Interviewer: The site on this target, a DUF4253 domain-containing protein from Saccharibacillus, mixes acidic side chains with arginines and aromatic rings. How does a nanobody satisfy both the charges and the nonpolar surfaces? Both chains are numbered sequentially, with no antibody scheme.

The target is: MLDEQVPASASRGTETSAALPDRAWIERNEEEALLLLDLPEKQAWTAPLVVPMGGYNECPQPLDQAVMFRDWQRRFGAVPAAVTEDSWLLRVKQRPETDEEALDLAKEHFIFCQYVLESFQTIGQYAAYLKTAGTWEFWWD

The starting nanobody is: QVQLVESGGGLVQAGGSLRLSCAASGFTISTAVMAWYRQAPGKEREWVAAIRPRRGYTKYADSVKGRFTISRDNAKNTVYLQMNSLKPEDTAVYYCYVLGKGRYWGQGTQVTVSA

Predicted complex (target, then binder):
């Protein structure tokens, strides 16, 4: 159900932090998470090539992950903050400012990882969330 | 063919409890994201809770966190929503939802919480 109307607000029920992984994410992944605290910022987008994960189900190959991370770092200052065997957590410096920009980003996220809609009925709701989100979570089974 | 059948709805007084069930067929629930949504009269459908495949990590909307618990019984291929400390604001049709190789909805079950 890909309703593209962007509501005034939407929430995942957790957070809007632009900092390191929040407490809820850490508690969910504490036994399996690797925090990327020392990765040089200009080369942060290369993390999938250094700590590769994926290659099963709908998870993109590491090279495709890096291409997307490079583009998102350029556009939003998005940098990897943590990785597990099946997930990425990115910290974001800049957010889409308009509904159109947010919707475009939401579509890019959905193509990259369909599970971004885990707690959103529509892509428009996810887009509204992205206008205030400080972190992006991607995961595959 | 994927099918989701909800049950367990009804009328309950504020402060009471209900347990909803979602019997699934046509797929194995431990391989998909299972979720509950709800829709109150005149409002948009909203996400309530989810349980992830395999390890079963759970996640809740802020409005229900601490009061509702999503769980599953893989042997019965059934997902549950235990709803405690119910409020009139919880009155809605509750839908079971699966996000897996496809996205499917149940028919819904009515929950009415009286003051």
């Amino acid at each position: 159900m890909l309703d593209e109307q962007v509501p005034a607000s939407a929430s995942r029920g957790t957070e809007t932090s632009a900092a390191l992984p929040d407490r809820a994410w850490i508690e969910r992944n504490e036994e399996e998470a690797l925090l990327l605290l020392d990765l040089p910022e200009k080369q942060a987008w290369t993390a999938p090539l250094v700590v590769p994960m994926g290659g099963y189900n709908e998870c993109p190959q590491p090279l495709d992950q890096a291409v997307m991370f490079r583009d998102w770092q350029r556009r939003f200052g998005a940098v990897p903050a943590a990785v597990t065997e099946d997930s990425w957590l990115l910290r974001v410096k800049q957010r889409p400012e308009t509904d159109e920009e947010a919707l475009d980003l939401a579509k890019e996220h959905f193509i990259f990882c369909q599970y971004v809609l885990e707690s959103f009925q529509t892509i428009g709701q996810y887009a509204a969330y992205l206008k205030t989100a400080g972190t992006w979570e991607f995961w595959w089974d | 063919q994927v099918q989701l059948v909800e049950s367990g709805g009804g009328l309950v007084q504020a402060g009471g409890s209900l347990r909803l069930s979602c019997a699934a067929s046509g797929f194995t629930i431990s391989t998909a994201v299972m979720a509950w949504y709800r829709q109150a009269p005149g409002k948009e459908r909203e996400w309530v809770a989810a349980i992830r495949p395999r390890r079963g990590y759970t996640k809740y909307a802020d409005s229900v966190k601490g009061r509702f618990t999503i769980s599953r019984d893989n042997a019965k291929n059934t997902v549950y929503l235990q709803m405690n400390s119910l409020k009139p604001e919880d009155t809605a049709v509750y839908y079971c939802y699966v996000l897996g190789k496809g996205r499917y909805w149940g028919q819904g079950t009515q929950v009415t919480v009286s003051a």

Designer: We can take it step by step, comparing each variant with the parent, the best design so far. Every structure and binding effect here is predicted, not measured.

Interviewer: Would Arg52→Leu with Arg54→Lys, in the binder's CDR2 loop, be a step backward?

Designer: Yes, predicted binding worsens. Arg52 forms salt bridges with target Glu118 and Glu137 and rests against Trp139, while Arg54 grazes Asp141. The variant cannot be placed reliably. Losing those bridges is a plausible cause, though the mutations come together.

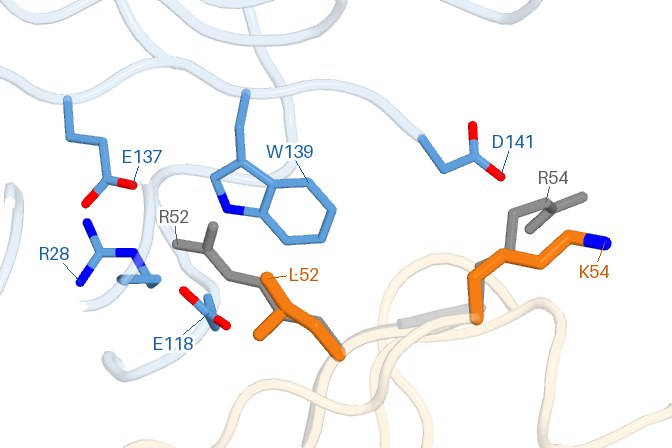
Arg52→Leu and Arg54→Lys overlaid on the parent's pose, with old side chains gray, new ones orange, and target Arg28, Glu118, Glu137, Trp139 and Asp141 blue. These views use one predicted model apiece and draw its polar contacts as dashes; some don't hold up in repeat predictions, and the text doesn't count them.

Interviewer: Is binding preserved with Ala50→Leu, also in CDR2?

Designer: Preserved and greatly improved, in the prediction. Alanine hardly reaches target Glu118, whereas leucine lies against it, probably filling spare space. The binder's framework Tyr37 also gains contact with target Phe120, and its Arg103 with Phe110. This becomes the parent.

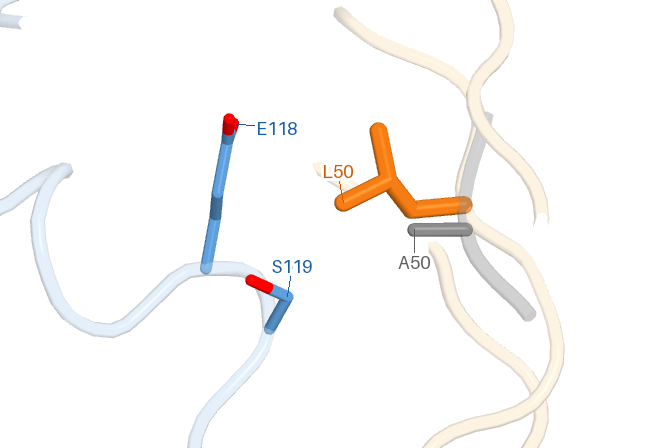
Ala50→Leu beside target Glu118 and Ser119.

Interviewer: Does Arg54→Lys, with Gly100→Ser in CDR3, strengthen the binder's hold?

Designer: No, modelled binding gets weaker. In this parent, Arg54 forms a salt bridge with target Asp141, which lysine only brushes. Ser100 adds a backbone hydrogen bond to target Gln114, but that apparently fails to compensate.

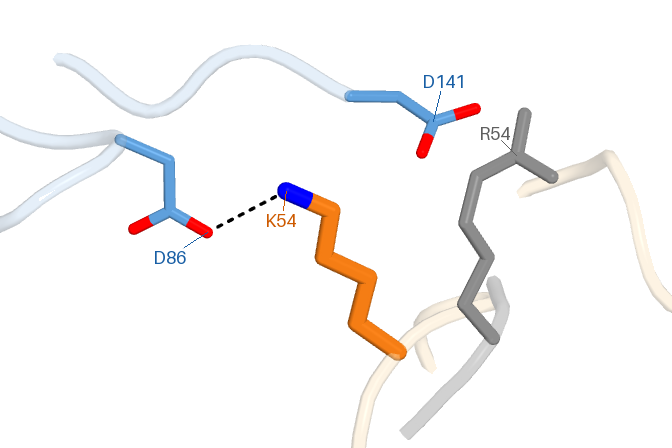
Arg54→Lys near target Asp86 and Asp141, with the parent overlaid on the new pose.

Interviewer: Would Gly100→Thr alone make the binder better?

Designer: Probably not; it looks unchanged. Like glycine, threonine only skims target Gln114, so this position seems to contribute little. Some contacts shift elsewhere, and the parent stays.

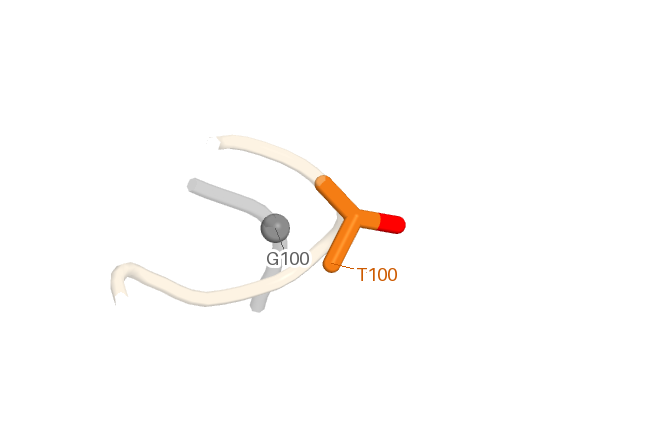
Gly100→Thr, with no target residue close enough to draw.

Interviewer: Would you expect Leu50→Phe, with Leu99→Phe in CDR3, to destabilise the complex?

Designer: Yes, likely by a lot. Both rings keep the leucines' partners and add more: target Ser119 for Phe50, Gln114 and Leu117 for Phe99. Yet binder Lys59 loses its salt bridge to Glu118, and Tyr37 loses Phe120. The extra bulk may disturb the surrounding fit.

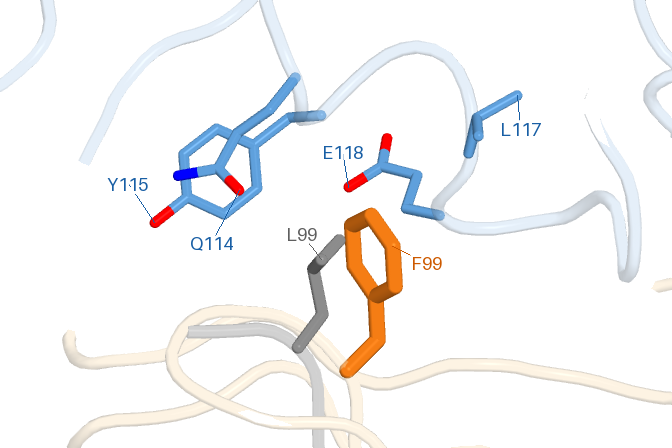
Leu99→Phe among target Gln114, Tyr115, Leu117 and Glu118.

Interviewer: Is Leu50→Arg with Pro53→Leu, both in CDR2, an upgrade over the parent?

Designer: No, it's a steep predicted downgrade, with no dependable pose. In the parent, Leu50 meets target Glu118, and Pro53 sits against Trp139 and Asp141. Proline restricts the backbone, so replacing it could loosen the loop, but either mutation might be responsible.

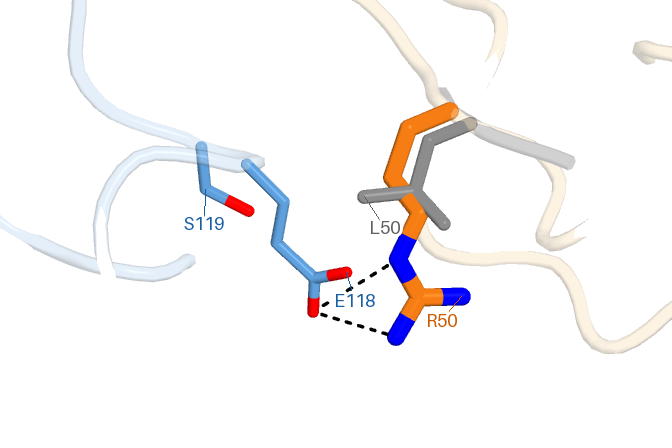
Leu50→Arg beside target Glu118 and Ser119.

Interviewer: Would Thr31→Trp in CDR1 with Arg103→Glu in CDR3 set the binder back?

Designer: Yes, computed binding worsens sharply. Thr31 scarcely reaches target Asp141, and Arg103 leans on Phe110. The variant's placement is too uncertain for contacts to explain the loss, although a large ring or another negative charge could suit this surface poorly.

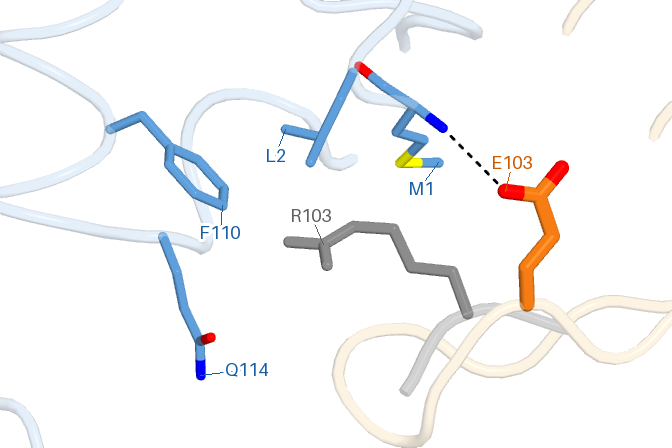
Arg103→Glu with target Met1, Leu2, Phe110 and Gln114.

Interviewer: Is binding preserved with Arg52→Pro and Leu99→Ile?

Designer: No, it's predicted to fall greatly, and no clear pose emerges. Proline cannot replace Arg52's bridges to target Glu118 and Glu137. Isoleucine branches nearer the backbone, which might also upset Leu99's fit against target Tyr115 and Glu118.

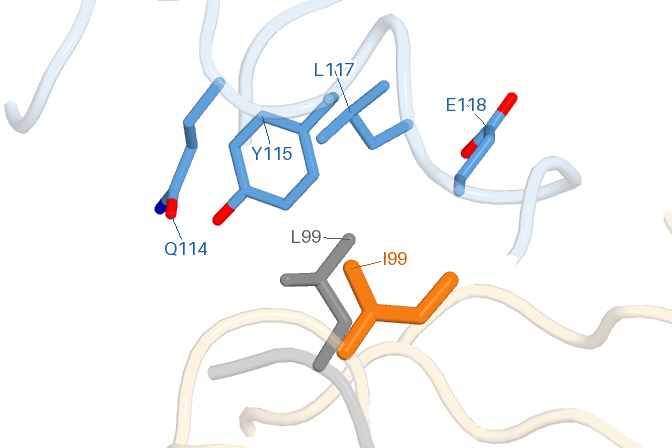
Leu99→Ile overlaid on the parent's pose, with target Gln114, Tyr115, Leu117 and Glu118.

Interviewer: Do Arg55→Lys and Tyr57→Gln, in CDR2, strengthen the hold on the target?

Designer: Yes, they strengthen predicted binding. Arg55 pairs with target Glu85, whereas lysine bridges both Glu85 and Asp86. Tyr57 has no consistent partner, but glutamine lies against target Arg28 and hydrogen-bonds to its backbone and to Asn29. Either or both could supply the gain, and both join Leu50 in the new parent.

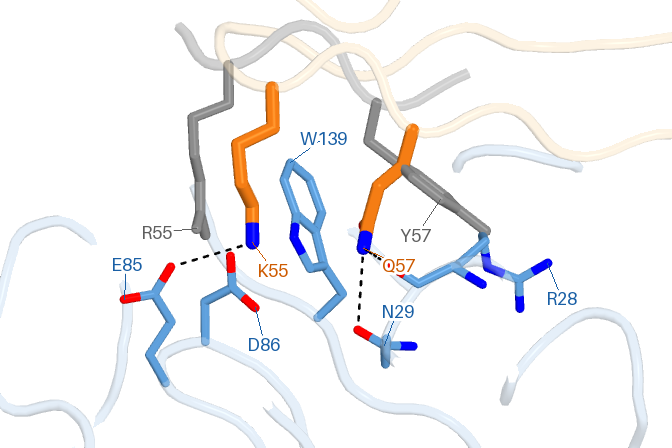
Arg55→Lys and Tyr57→Gln with target Arg28, Asn29, Glu85, Asp86 and Trp139.

Interviewer: Would Arg52→Pro with Leu99→Ile make this new parent better?

Designer: Probably not; it looks far worse here too, again without a trustworthy pose. The parent's Arg52 still bridges both target glutamates, and Leu99 still meets Tyr115 and Glu118. The added CDR2 contacts apparently cannot make up for this pair of mutations.

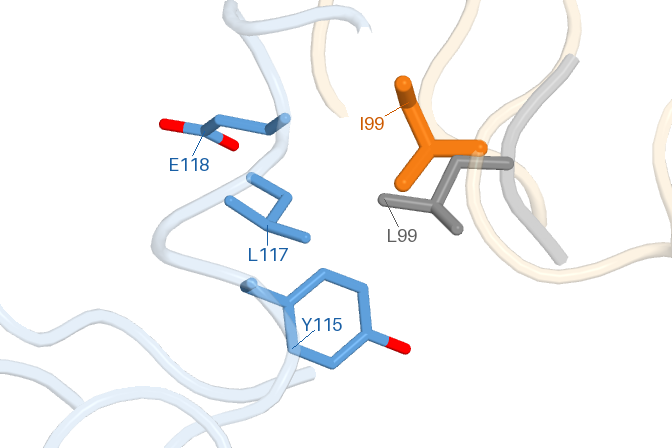
Leu99→Ile overlaid on the parent's pose, with target Tyr115, Leu117 and Glu118.

Interviewer: Would you expect Arg54→Asn with Gln57→Tyr to destabilise the complex?

Designer: Yes, it is likely much less stable. Asparagine reduces the salt bridge with target Asp141 to a neutral hydrogen bond. Tyrosine hydrogen-bonds to target Glu15 and Arg28, but gives up glutamine's bonds to the Arg28 backbone and Asn29. Binder Lys55 also loses Asp86.

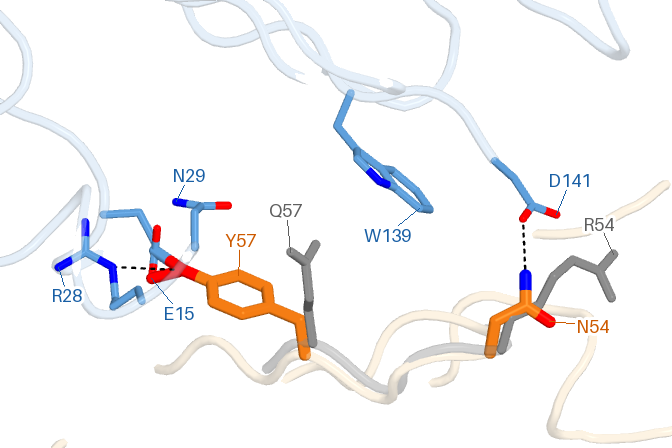
Gln57→Tyr and Arg54→Asn with target Glu15, Arg28, Asn29, Trp139 and Asp141.

Interviewer: Is Leu50→Asn an upgrade for binding?

Designer: No, it's a predicted downgrade. Leucine's packing against target Glu118 and Ser119 gives way to a hydrogen bond with Glu118, and binder Gln57 loses its bond to the Arg28 backbone. The new bond may not repay the cost of taking an amide out of water.

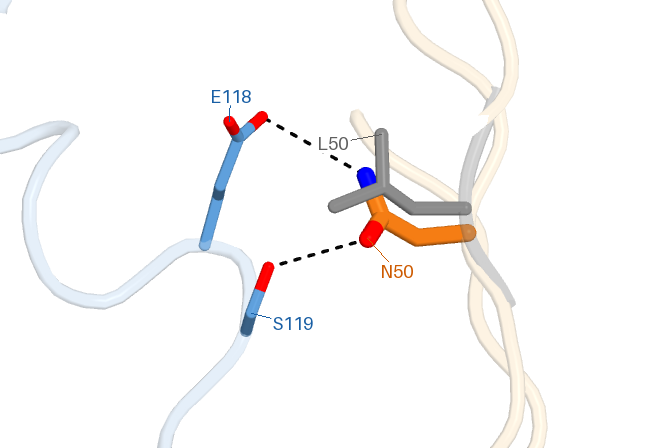
Leu50→Asn beside target Glu118 and Ser119.

Interviewer: Would Leu50→Arg on its own be a step backward?

Designer: Yes, modelled binding worsens greatly, even though arginine keeps contact with target Glu118 and adds a salt bridge to it. Binder Trp47 loses target Arg12, and Lys55 loses Asp86. With Arg52 and Lys59 already serving Glu118, another long, positive side chain may crowd the site.

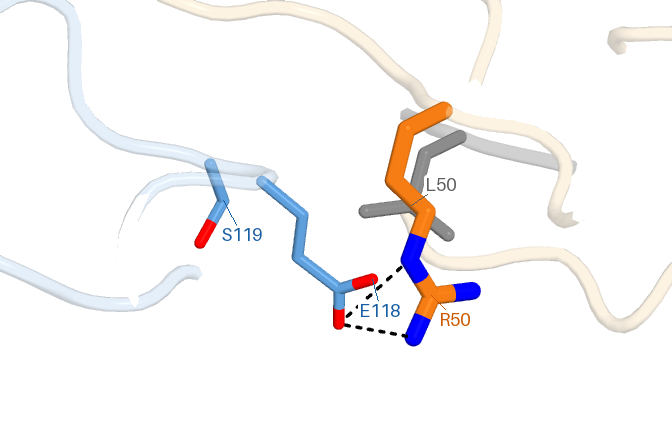
Leu50→Arg with target Glu118 and Ser119.

Interviewer: Is binding preserved with Arg54→Lys and Gln57→Tyr?

Designer: No, it's expected to be reduced. Lysine keeps the bridge to target Asp141, but tyrosine finds no lasting partner in place of Arg28 and Asn29, and binder Lys55 loses Asp86. The drop is milder than with Asn54 alongside the same tyrosine, suggesting that positive charge helps at 54.

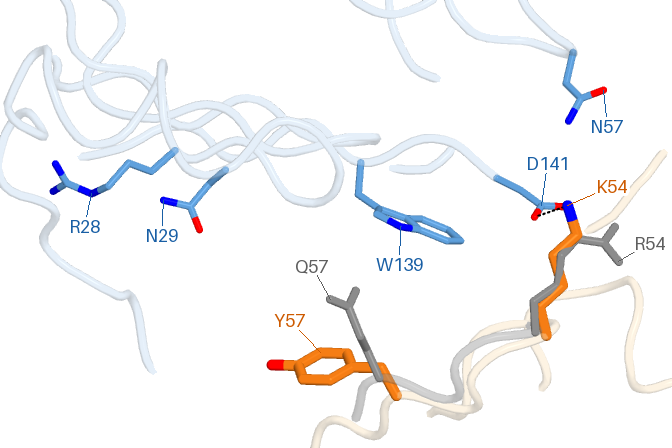
Gln57→Tyr and Arg54→Lys with the target's Arg28, Asn29, Asn57, Trp139 and Asp141.

Interviewer: Does Val33→Tyr in CDR1, with Leu50→Tyr, tighten the binder's hold?

Designer: No, predicted binding gets much weaker. Val33 nestles against target Tyr115 and Trp139, and Leu50 against Glu118 and Ser119. Two tyrosines may overfill that space, though there is no reliable pose to show it.

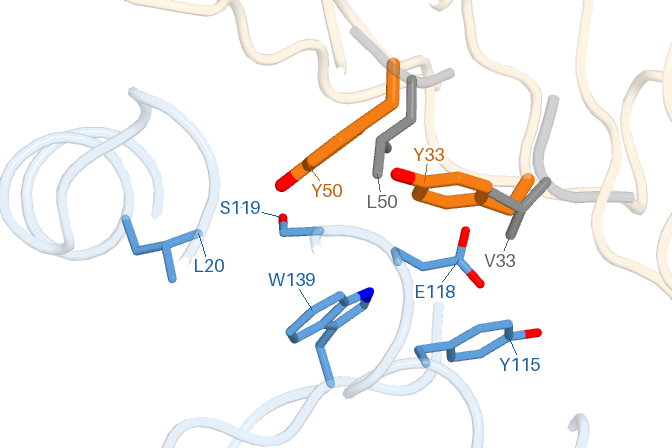
Val33→Tyr and Leu50→Tyr with target Leu20, Tyr115, Glu118, Ser119 and Trp139.

Interviewer: Which design comes out best overall?

Designer: The one carrying Ala50→Leu, Arg55→Lys and Tyr57→Gln. It is predicted to bind far better than the start, with a confidently modelled interface.

Its sequence is: QVQLVESGGGLVQAGGSLRLSCAASGFTISTAVMAWYRQAPGKEREWVALIRPRKGQTKYADSVKGRFTISRDNAKNTVYLQMNSLKPEDTAVYYCYVLGKGRYWGQGTQVTVSA

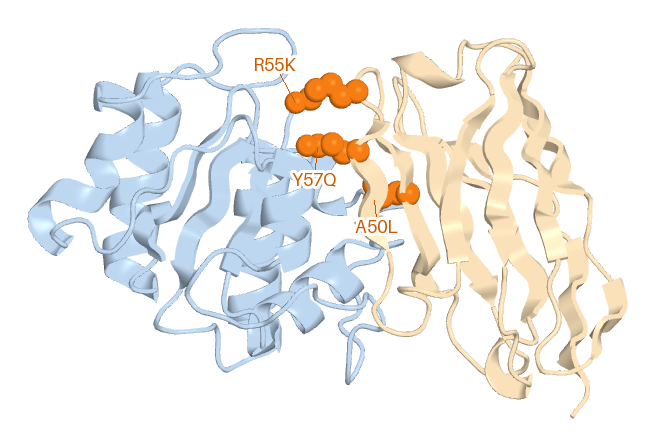
The final complex, with the target pale blue, the binder pale orange and the side chains that differ from the start as orange spheres.

Interviewer: So what does this target want from a binder?

Designer: The predictions favor a CDR2 whose positive charges meet particular target acids: Arg52 and Lys59 at Glu118 and Glu137, Arg54 at Asp141, and Lys55 at Glu85 and Asp86. Alongside Lys55, they favor glutamine at 57, hydrogen-bonding to target Arg28 and Asn29. The clearest single preference is at 50, where medium-sized, nonpolar leucine beats alanine, asparagine and arginine.

Around these, binder Val33, Pro53 and Leu99 cover the target's Tyr115 and Trp139. Framework Tyr37, Arg45 and Trp105 meet target Gln121, and Trp47 meets Arg12 and Ser119, although no step tests those framework positions.

The predictions disfavor the variants that replace Arg52 or Arg54, or put aromatic rings at 33, 50 or 99, with the caution that all of those are paired mutations. They also argue against making 50 polar or positive just because a glutamate is nearby: that position appears to want snug nonpolar packing, with the salt bridges left to its neighbours.